# Mutating a minibinder against D,D-heptose 1,7-bisphosphate phosphatase

The target is D,D-heptose 1,7-bisphosphate phosphatase from Actinomycetes.

Target sequence: MLFDRDGTLIRDVPYNGDPDLVEPMPGAIEALHRLRHADVPVAVVTNQSGVAKGLLTPDEMDQVNAKVEELLGPFDAWAICVHDDADGCTCRKPAPGLVIRAAAVLDVSPRDCVVVGDIGRDMEAARAAGARGILVPTQETLREEITQAAEVADDLIDVVDRVLSDAESPVPAAAAPWARAMGWSRW

Starting binder: QHNRPSIPFYEDLATGHIIAIVRKGTLELRLDLDGYDEAAVRAFLRANGLPQRDVDRLVRFIERFLAAQ

Structure prediction before any mutation:
Amino acid sequence: MLFDRDGTLIRDVPYNGDPDLVEPMPGAIEALHRLRHADVPVAVVTNQSGVAKGLLTPDEMDQVNAKVEELLGPFDAWAICVHDDADGCTCRKPAPGLVIRAAAVLDVSPRDCVVVGDIGRDMEAARAAGARGILVPTQETLREEITQAAEVADDLIDVVDRVLSDAESPVPAAAAPWARAMGWSRW
Amino acid sequence: QHNRPSIPFYEDLATGHIIAIVRKGTLELRLDLDGYDEAAVRAFLRANGLPQRDVDRLVRFIERFLAAQ
């Protein structure tokens, strides 16, 4: 499970450099607890363009991320892009670089990853990496992004319910042709 | 639940080098991974008090991240 930070795991505070303003999204603590109890690896993939814009320092970004780890951690991986759009990097979402790197650290194929975010940029990064994308809208999510998303969930608990339900109902490759075509198997 | 370190990765804007932040409890280490040398990284992590199992796991993560560039 690969999560966006802002608007998904924690309330979005634009360019936040203050760890005291970090607030978990509703259901985030329980969702992560259930995933960890099920031995599902969890990671953070985040754009932090405030660093490139000079609106926060790398040290301030690191302090905010340490608070996220304290409240919601431990995460099995973190991949962070500090670039702005003008920098032309390969990591900033909607490019797939953060998803690919987080999946590599976890020693899993991007095809076996689920990317969870609140905006279309997260869904495009998932698609570009060949991962499953699940949109969890906020008030800041555009209506167009909701209609274009392949999969929309109400909240993080709904996401976890879907993901764990798929894992708990494995189908033997010989018994369900559609499950084999999708690459699902019991281990 | 294990008390294991975290290791965020990002690219430094000034140098273009990959930076890793190793964090465990109150310990915070900044690693510049340009010219990555496994033995030097292992020695640095051990010198800062990380047990061998943490060092082994962190080095695996670094090498996987760098290979995915």

Nothing here was measured in a laboratory: structures and outcomes alike are computer predictions.

## Q1F + F61I

The binder's N-terminal Gln1 rests against target Pro74, and Phe61, in its second helix, against target Val105. What happens with an aromatic ring at the terminus and a smaller, branched side chain in the helix?

Predicted binding is about the same, so the starting binder remains the working design. Phe1 meets target Arg36 instead, Ile61 still reaches Val105, and binder Ser6 loses its hydrogen bond to target Glu69. Either hydrophobic residue seems acceptable at 61, though the two mutations could offset each other.

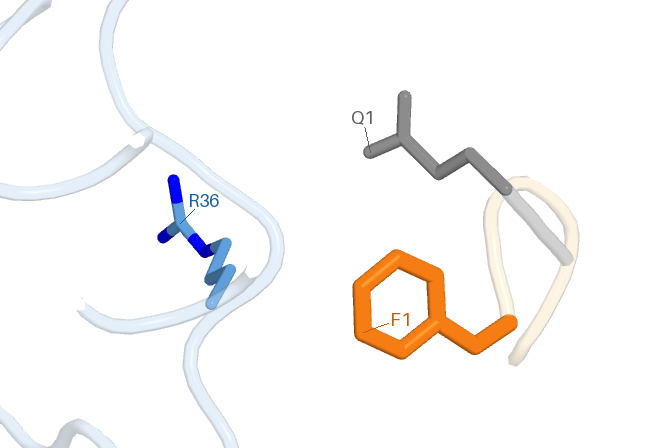
Q1F near target Arg36, with the old binder laid onto the new pose; the old side chain is gray, the new one orange and target residues blue. Each close-up shows one of several predicted models, with close polar atoms joined by dashes; the text counts only contacts that most of the models share.

## S6K + R64M

Ser6, in the binder's first strand, hydrogen-bonds to target Glu69. Arg64, in its second helix, lies against target Ala104 and Val105, hydrogen-bonds to the Val105 backbone and forms a salt bridge with Asp107. How does the binder fare with lysine and methionine in these places?

Predicted binding is far weaker, and the variant cannot be placed reliably on the target. Methionine cannot supply arginine's polar bonds, and lysine may be too long for the serine site. Either could be responsible.

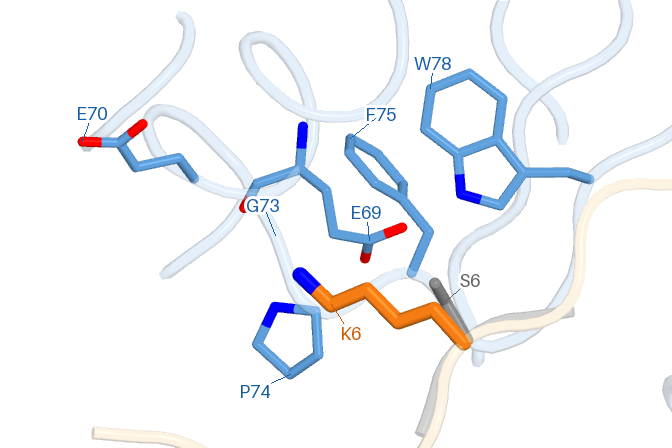
S6K laid onto the earlier design's pose, near target Glu69, Pro74 and Trp78.

## R4E

Arg4, in the binder's opening loop, forms a salt bridge with target Asp76. What does reversing its charge do?

This single mutation is predicted to weaken binding greatly, leaving no dependable model of the complex. Glutamate would face another negative charge, so attraction has probably become repulsion.

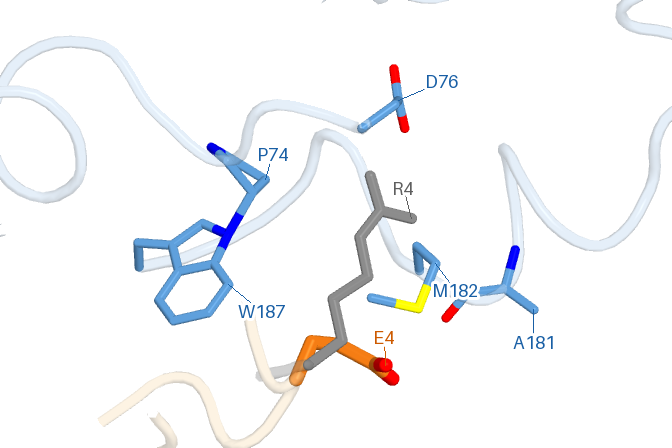
R4E, with target residues including Pro74 and Asp76.

## R4F + P8N

Binder Arg4 pairs with target Asp76, while Pro8, in the first strand, sits against target Trp78. What follows when the first turns aromatic and the second polar?

Predicted binding is much weaker, and the binder's position becomes uncertain. Phenylalanine cannot form the salt bridge, and asparagine is probably a poorer partner for a tryptophan ring. Their separate costs are unknown.

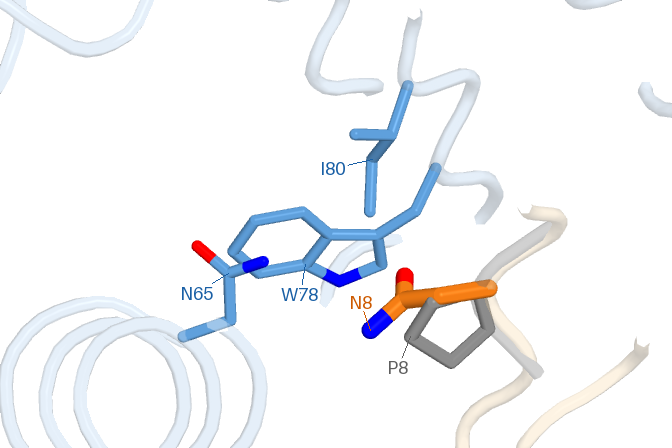
P8N laid onto the earlier design's pose, near target Asn65, Trp78 and Ile80.

## L13F + E28Y

Leu13, in the loop after the binder's first strand, nestles among target Val51, Ala52, Val82 and His83. Glu28, in its third strand, lies near the like-charged target Asp62. How do two aromatic replacements compare?

The pair is predicted to weaken binding. Tyr28 touches Asp62 and hydrogen-bonds to it, but Phe13 keeps only Ala52. A rigid ring may fit leucine's niche poorly enough to outweigh any gain at 28.

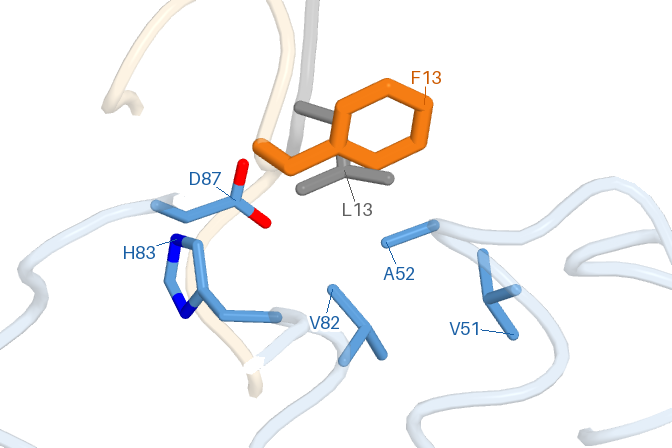
L13F, with target Val51, Ala52, Val82, His83 and Asp87.

## R23K + Q69L

Arg23, in the binder's second strand, hydrogen-bonds to the backbone of target Asp62 and lies against Ala66. The binder's C-terminal Gln69 touches target Arg101. What comes of substituting lysine and leucine?

Predicted binding is far weaker, with no trustworthy placement of the binder. Lysine keeps the charge but has less reach and fewer hydrogen-bond donors, while leucine brings a nonpolar group to a charged neighbor. Neither can be blamed alone.

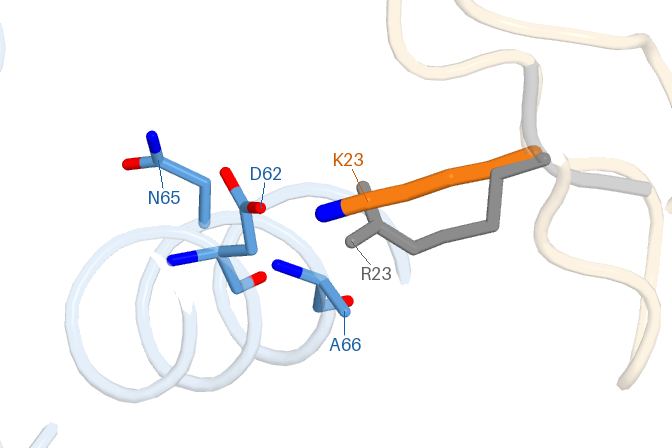
R23K laid onto the earlier design's pose, near target Asp62, Asn65 and Ala66.

## F9A + R57Y

Binder Phe9 pairs its backbone with Trp78 and Ile80 of a target strand. Arg57, in the binder's second helix, only grazes target Asp76. What is the effect of trimming one and making the other aromatic?

Together they are predicted to weaken binding sharply. Tyr57 hydrogen-bonds to the Asp76 backbone and binder Phe61 gains target Ala77, but Ala9 only skims the strand and binder Ser6 loses its bond to target Glu69. Alanine can make the same backbone bonds, so the ring may have helped hold the strands together, although R57Y could also contribute.

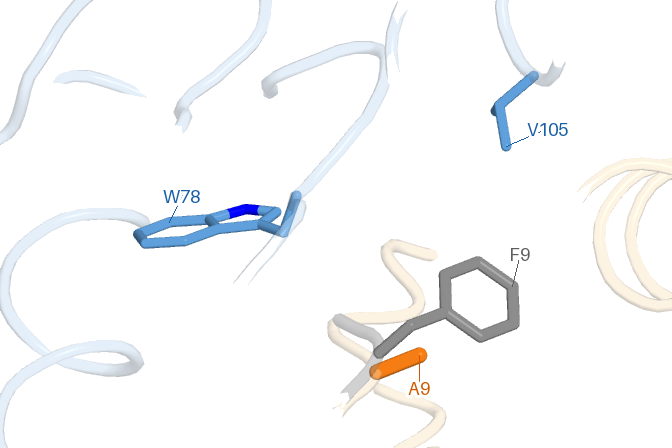
F9A, with target Trp78 and Val105.

## E11K + F65A

Glu11, in the binder's first strand, touches target His83. Phe65, in its second helix, covers Arg101 and Val105 on a target helix. What happens on reversing the charge and removing the ring?

Predicted binding is much weaker, and no convincing complex emerges. Alanine would leave the helix patch uncovered, and lysine may suit histidine less well than glutamate does. This variant cannot separate the two.

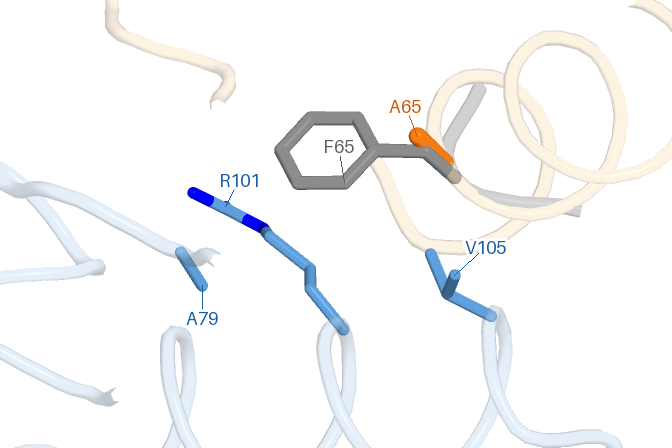
F65A laid onto the earlier design's pose, near target Ala79, Arg101 and Val105.

## E28M

Binder Glu28 sits close to the negative charge of target Asp62. How does an uncharged, flexible methionine behave there?

Predicted binding is stronger, and this variant becomes the working design. Met28 settles against Asp62, while binder Arg23 trades its hydrogen bond to the Asp62 backbone for a salt bridge with target Glu69. Relief of charge repulsion is the likely reason. Tyrosine also removed that charge, but L13F may have masked any benefit.

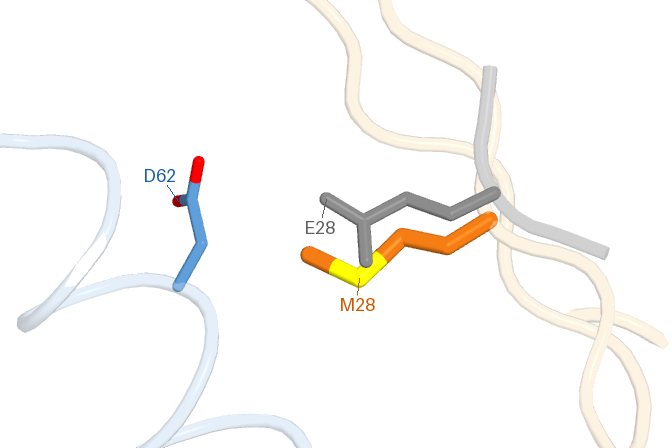
E28M, with target Asp62.

## F65I

Binder Phe65 lies across target Arg101 and Val105. How does a hydrophobic side chain without a ring compare?

Isoleucine is predicted to weaken binding greatly. It makes only glancing contact with Val105. Binder Phe9 now leans on target Trp78, Ala79 and Arg101 but loses its backbone bond to Trp78, and binder Ser6 loses its bond to target Glu69. The broad ring probably spans this patch in a way that a short, branched chain cannot.

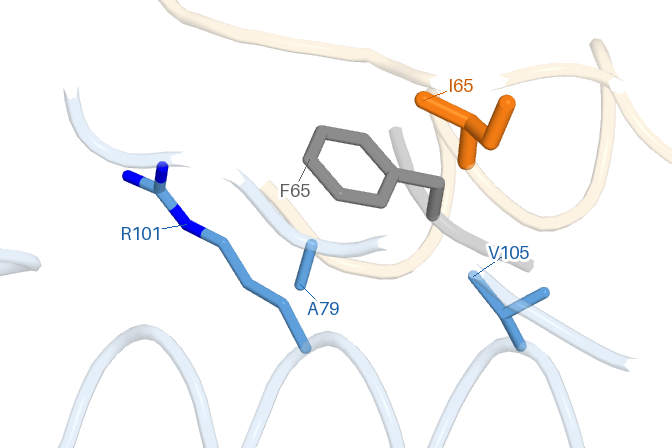
F65I, with target Ala79, Arg101 and Val105.

## F44K + F65Y

Phe44, in the binder's first helix, has no consistent target partner, whereas Phe65 covers target Arg101 and Val105. What do a lysine and an added ring hydroxyl bring?

The pair is predicted to strengthen binding, and both mutations join E28M in the working design. Tyr65 keeps the same two partners, consistent with a preference for a ring, and Lys44 still makes no regular contact. The contacts do not explain the gain or show which mutation supplies it.

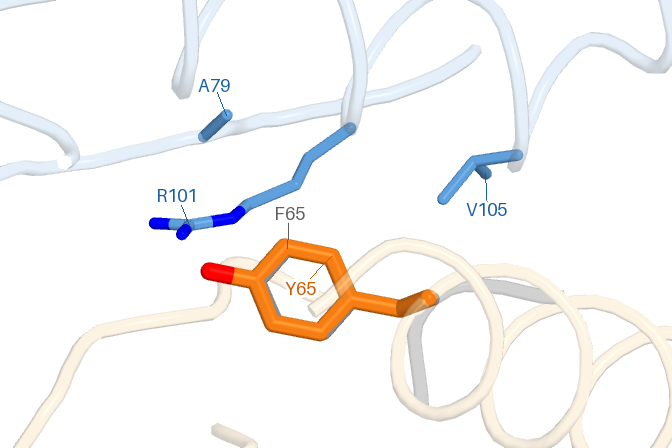
F65Y, with target Ala79, Arg101 and Val105.

## P8D + R23K

Binder Pro8 rests on target Trp78, and Arg23 now touches target Ala66 and forms a salt bridge with Glu69. What results from aspartate and lysine here?

Predicted binding is far weaker. The binder moves to a different position, where neither new residue keeps a lasting contact. A charge beside tryptophan and a shorter reach toward Glu69 are both plausible causes.

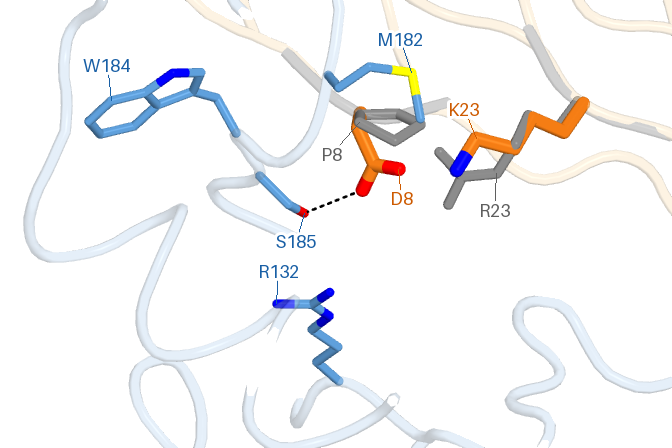
R23K and P8D, with the old binder laid onto the new pose, near target Arg132, Met182, Trp184 and Ser185.

## R23W + R64F

Binder Arg23 and Arg64 form salt bridges with target Glu69 and Asp107, respectively, and both lie along the target's surface. How do aromatic side chains serve in their place?

They are predicted to weaken binding severely, and the binding arrangement is left unresolved. Rings offer surface but no positive charge, so the loss of either salt bridge, or the added bulk, could account for this.

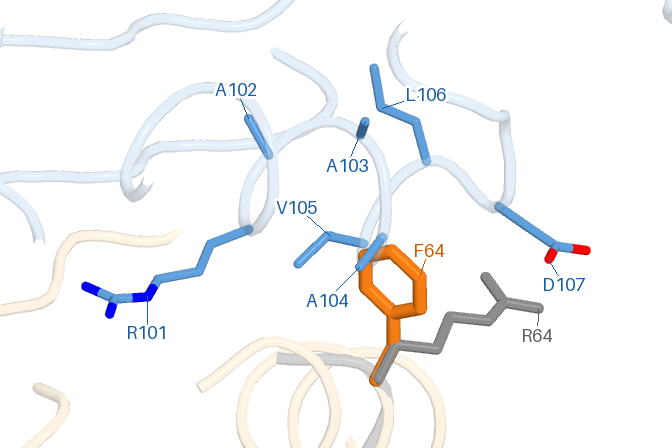
R64F laid onto the earlier design's pose, beside target Arg101 through Asp107.

## A68M

Ala68, at the end of the binder's second helix, touches target Arg101. What does a longer side chain do here?

Predicted binding is weaker. Met68 reaches target Ile100 and Ala104 as well as Arg101, but binder Gln69 loses its own contact with Arg101. The bulk may displace the end of the helix, so touching more residues need not mean a better fit.

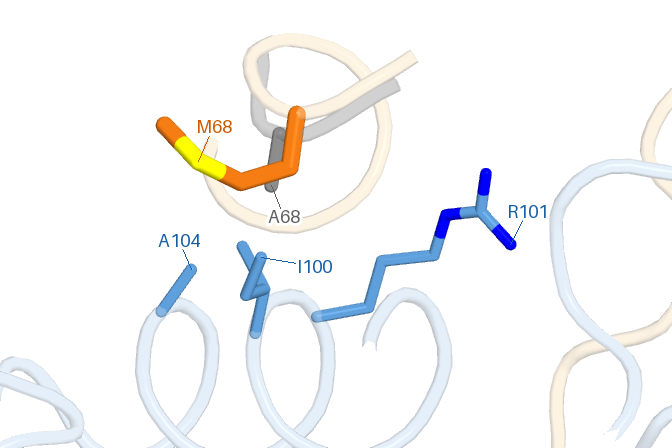
A68M, with target Ile100, Arg101 and Ala104.

## L13F + Q69K

Binder Leu13 sits among target Val51, Ala52, Val82 and His83, and binder Gln69 meets target Arg101. How do phenylalanine and lysine fare together?

This combination is predicted to weaken binding. Phe13 touches Ala52 and target Asp87 but gives up the other three partners, as it did before. Lys69 hardly reaches Arg101, perhaps repelled by its charge. The repeated loss of contacts suggests that leucine fits better, though L13F is never tested alone.

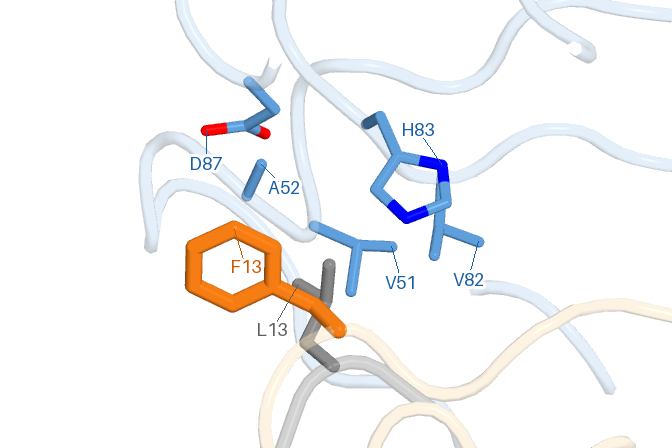
L13F, with target Val51, Ala52, Val82, His83 and Asp87.

## Q1Y + R23F

In the working design, binder Gln1 only brushes target Pro74, while Arg23 contacts target Ala66 and Glu69. What changes when both become aromatic?

Predicted binding is much weaker. The binder sits differently, with Ser6 hydrogen-bonding to the backbone of target Phe75. Tyr1 skims target Arg36, Pro74 and Asp76, and Phe23 lies against target Asn65, Ala66 and Glu69. The missing salt bridge is a likely contributor, though Q1Y may share the cost.

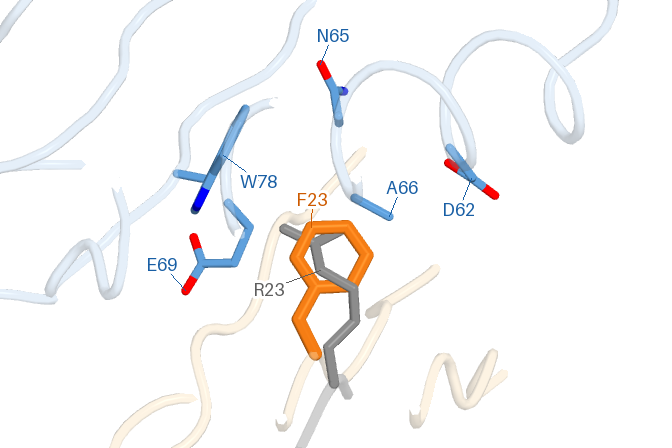
R23F, with target Asp62, Asn65, Ala66, Glu69 and Trp78.

## Q1S + P8A

Binder Gln1 has slight contact with target Pro74, and Pro8 sits against target Trp78. What do two smaller residues do?

Predicted binding is stronger, and both mutations enter the working design. Ser1 remains marginal and Ala8 keeps Trp78. Binder Ile7 gains contact with target Ala77 and a backbone hydrogen bond with Trp78, and binder Tyr10 hydrogen-bonds to target Asp62. Replacing proline may let the strand pair more regularly, with alanine staying nonpolar where asparagine and aspartate did not. A contribution from Q1S cannot be excluded.

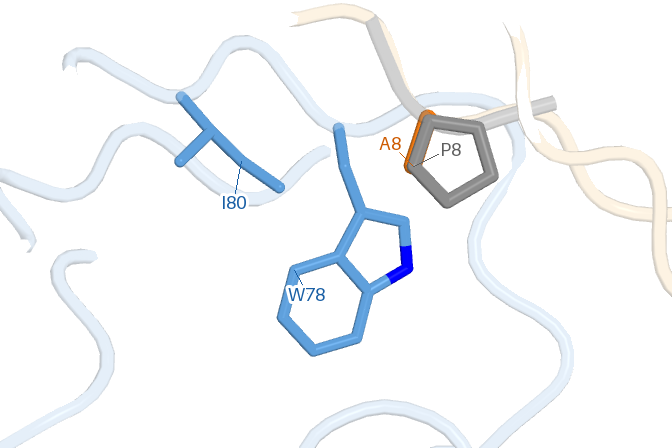
P8A, with target Trp78 and Ile80.

## The resulting design

The best design carries Q1S + P8A + E28M + F44K + F65Y. Its predicted binding is far stronger than that of the starting binder, and its interface is modelled with confidence.

Final sequence: SHNRPSIAFYEDLATGHIIAIVRKGTLMLRLDLDGYDEAAVRAKLRANGLPQRDVDRLVRFIERYLAAQ

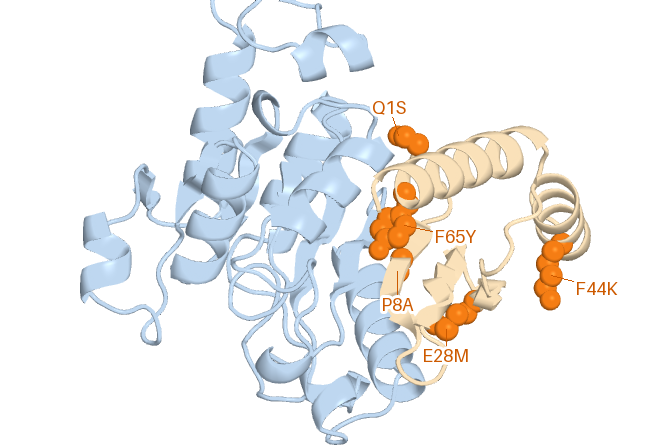
The whole final complex, with the target pale blue, the binder pale orange and the side chains that differ from the start as orange spheres.

## What this target wants from a binder

The predictions favor a binder strand whose backbone, at Ile7 and Phe9, pairs with target Trp78 and Ile80. They lean toward a small nonpolar residue at binder position 8 and a ring at 9. Further along, binder Tyr10 covers target Met61, Asp62, Ile80 and Val82, Glu11 hydrogen-bonds to His83, and Leu13 fills the niche beside Val51 and Ala52.

Around that strand, they favor arginine at binder positions 4, 23 and 64, facing target Asp76, Glu69 and Asp107. Only position 4 is changed in isolation, but every variant replacing one of these arginines has far weaker predicted binding. Near target Asp62, they prefer neutral methionine to glutamate at binder position 28. Against target Arg101 and Val105, they favor an aromatic ring at 65 and a small residue at 68.

The clearest things to avoid are negative charge at binder positions 4 and 28, isoleucine at 65 and methionine at 68. Paired mutations also argue, less firmly, against asparagine or aspartate at 8, phenylalanine at 13 and even lysine at 23.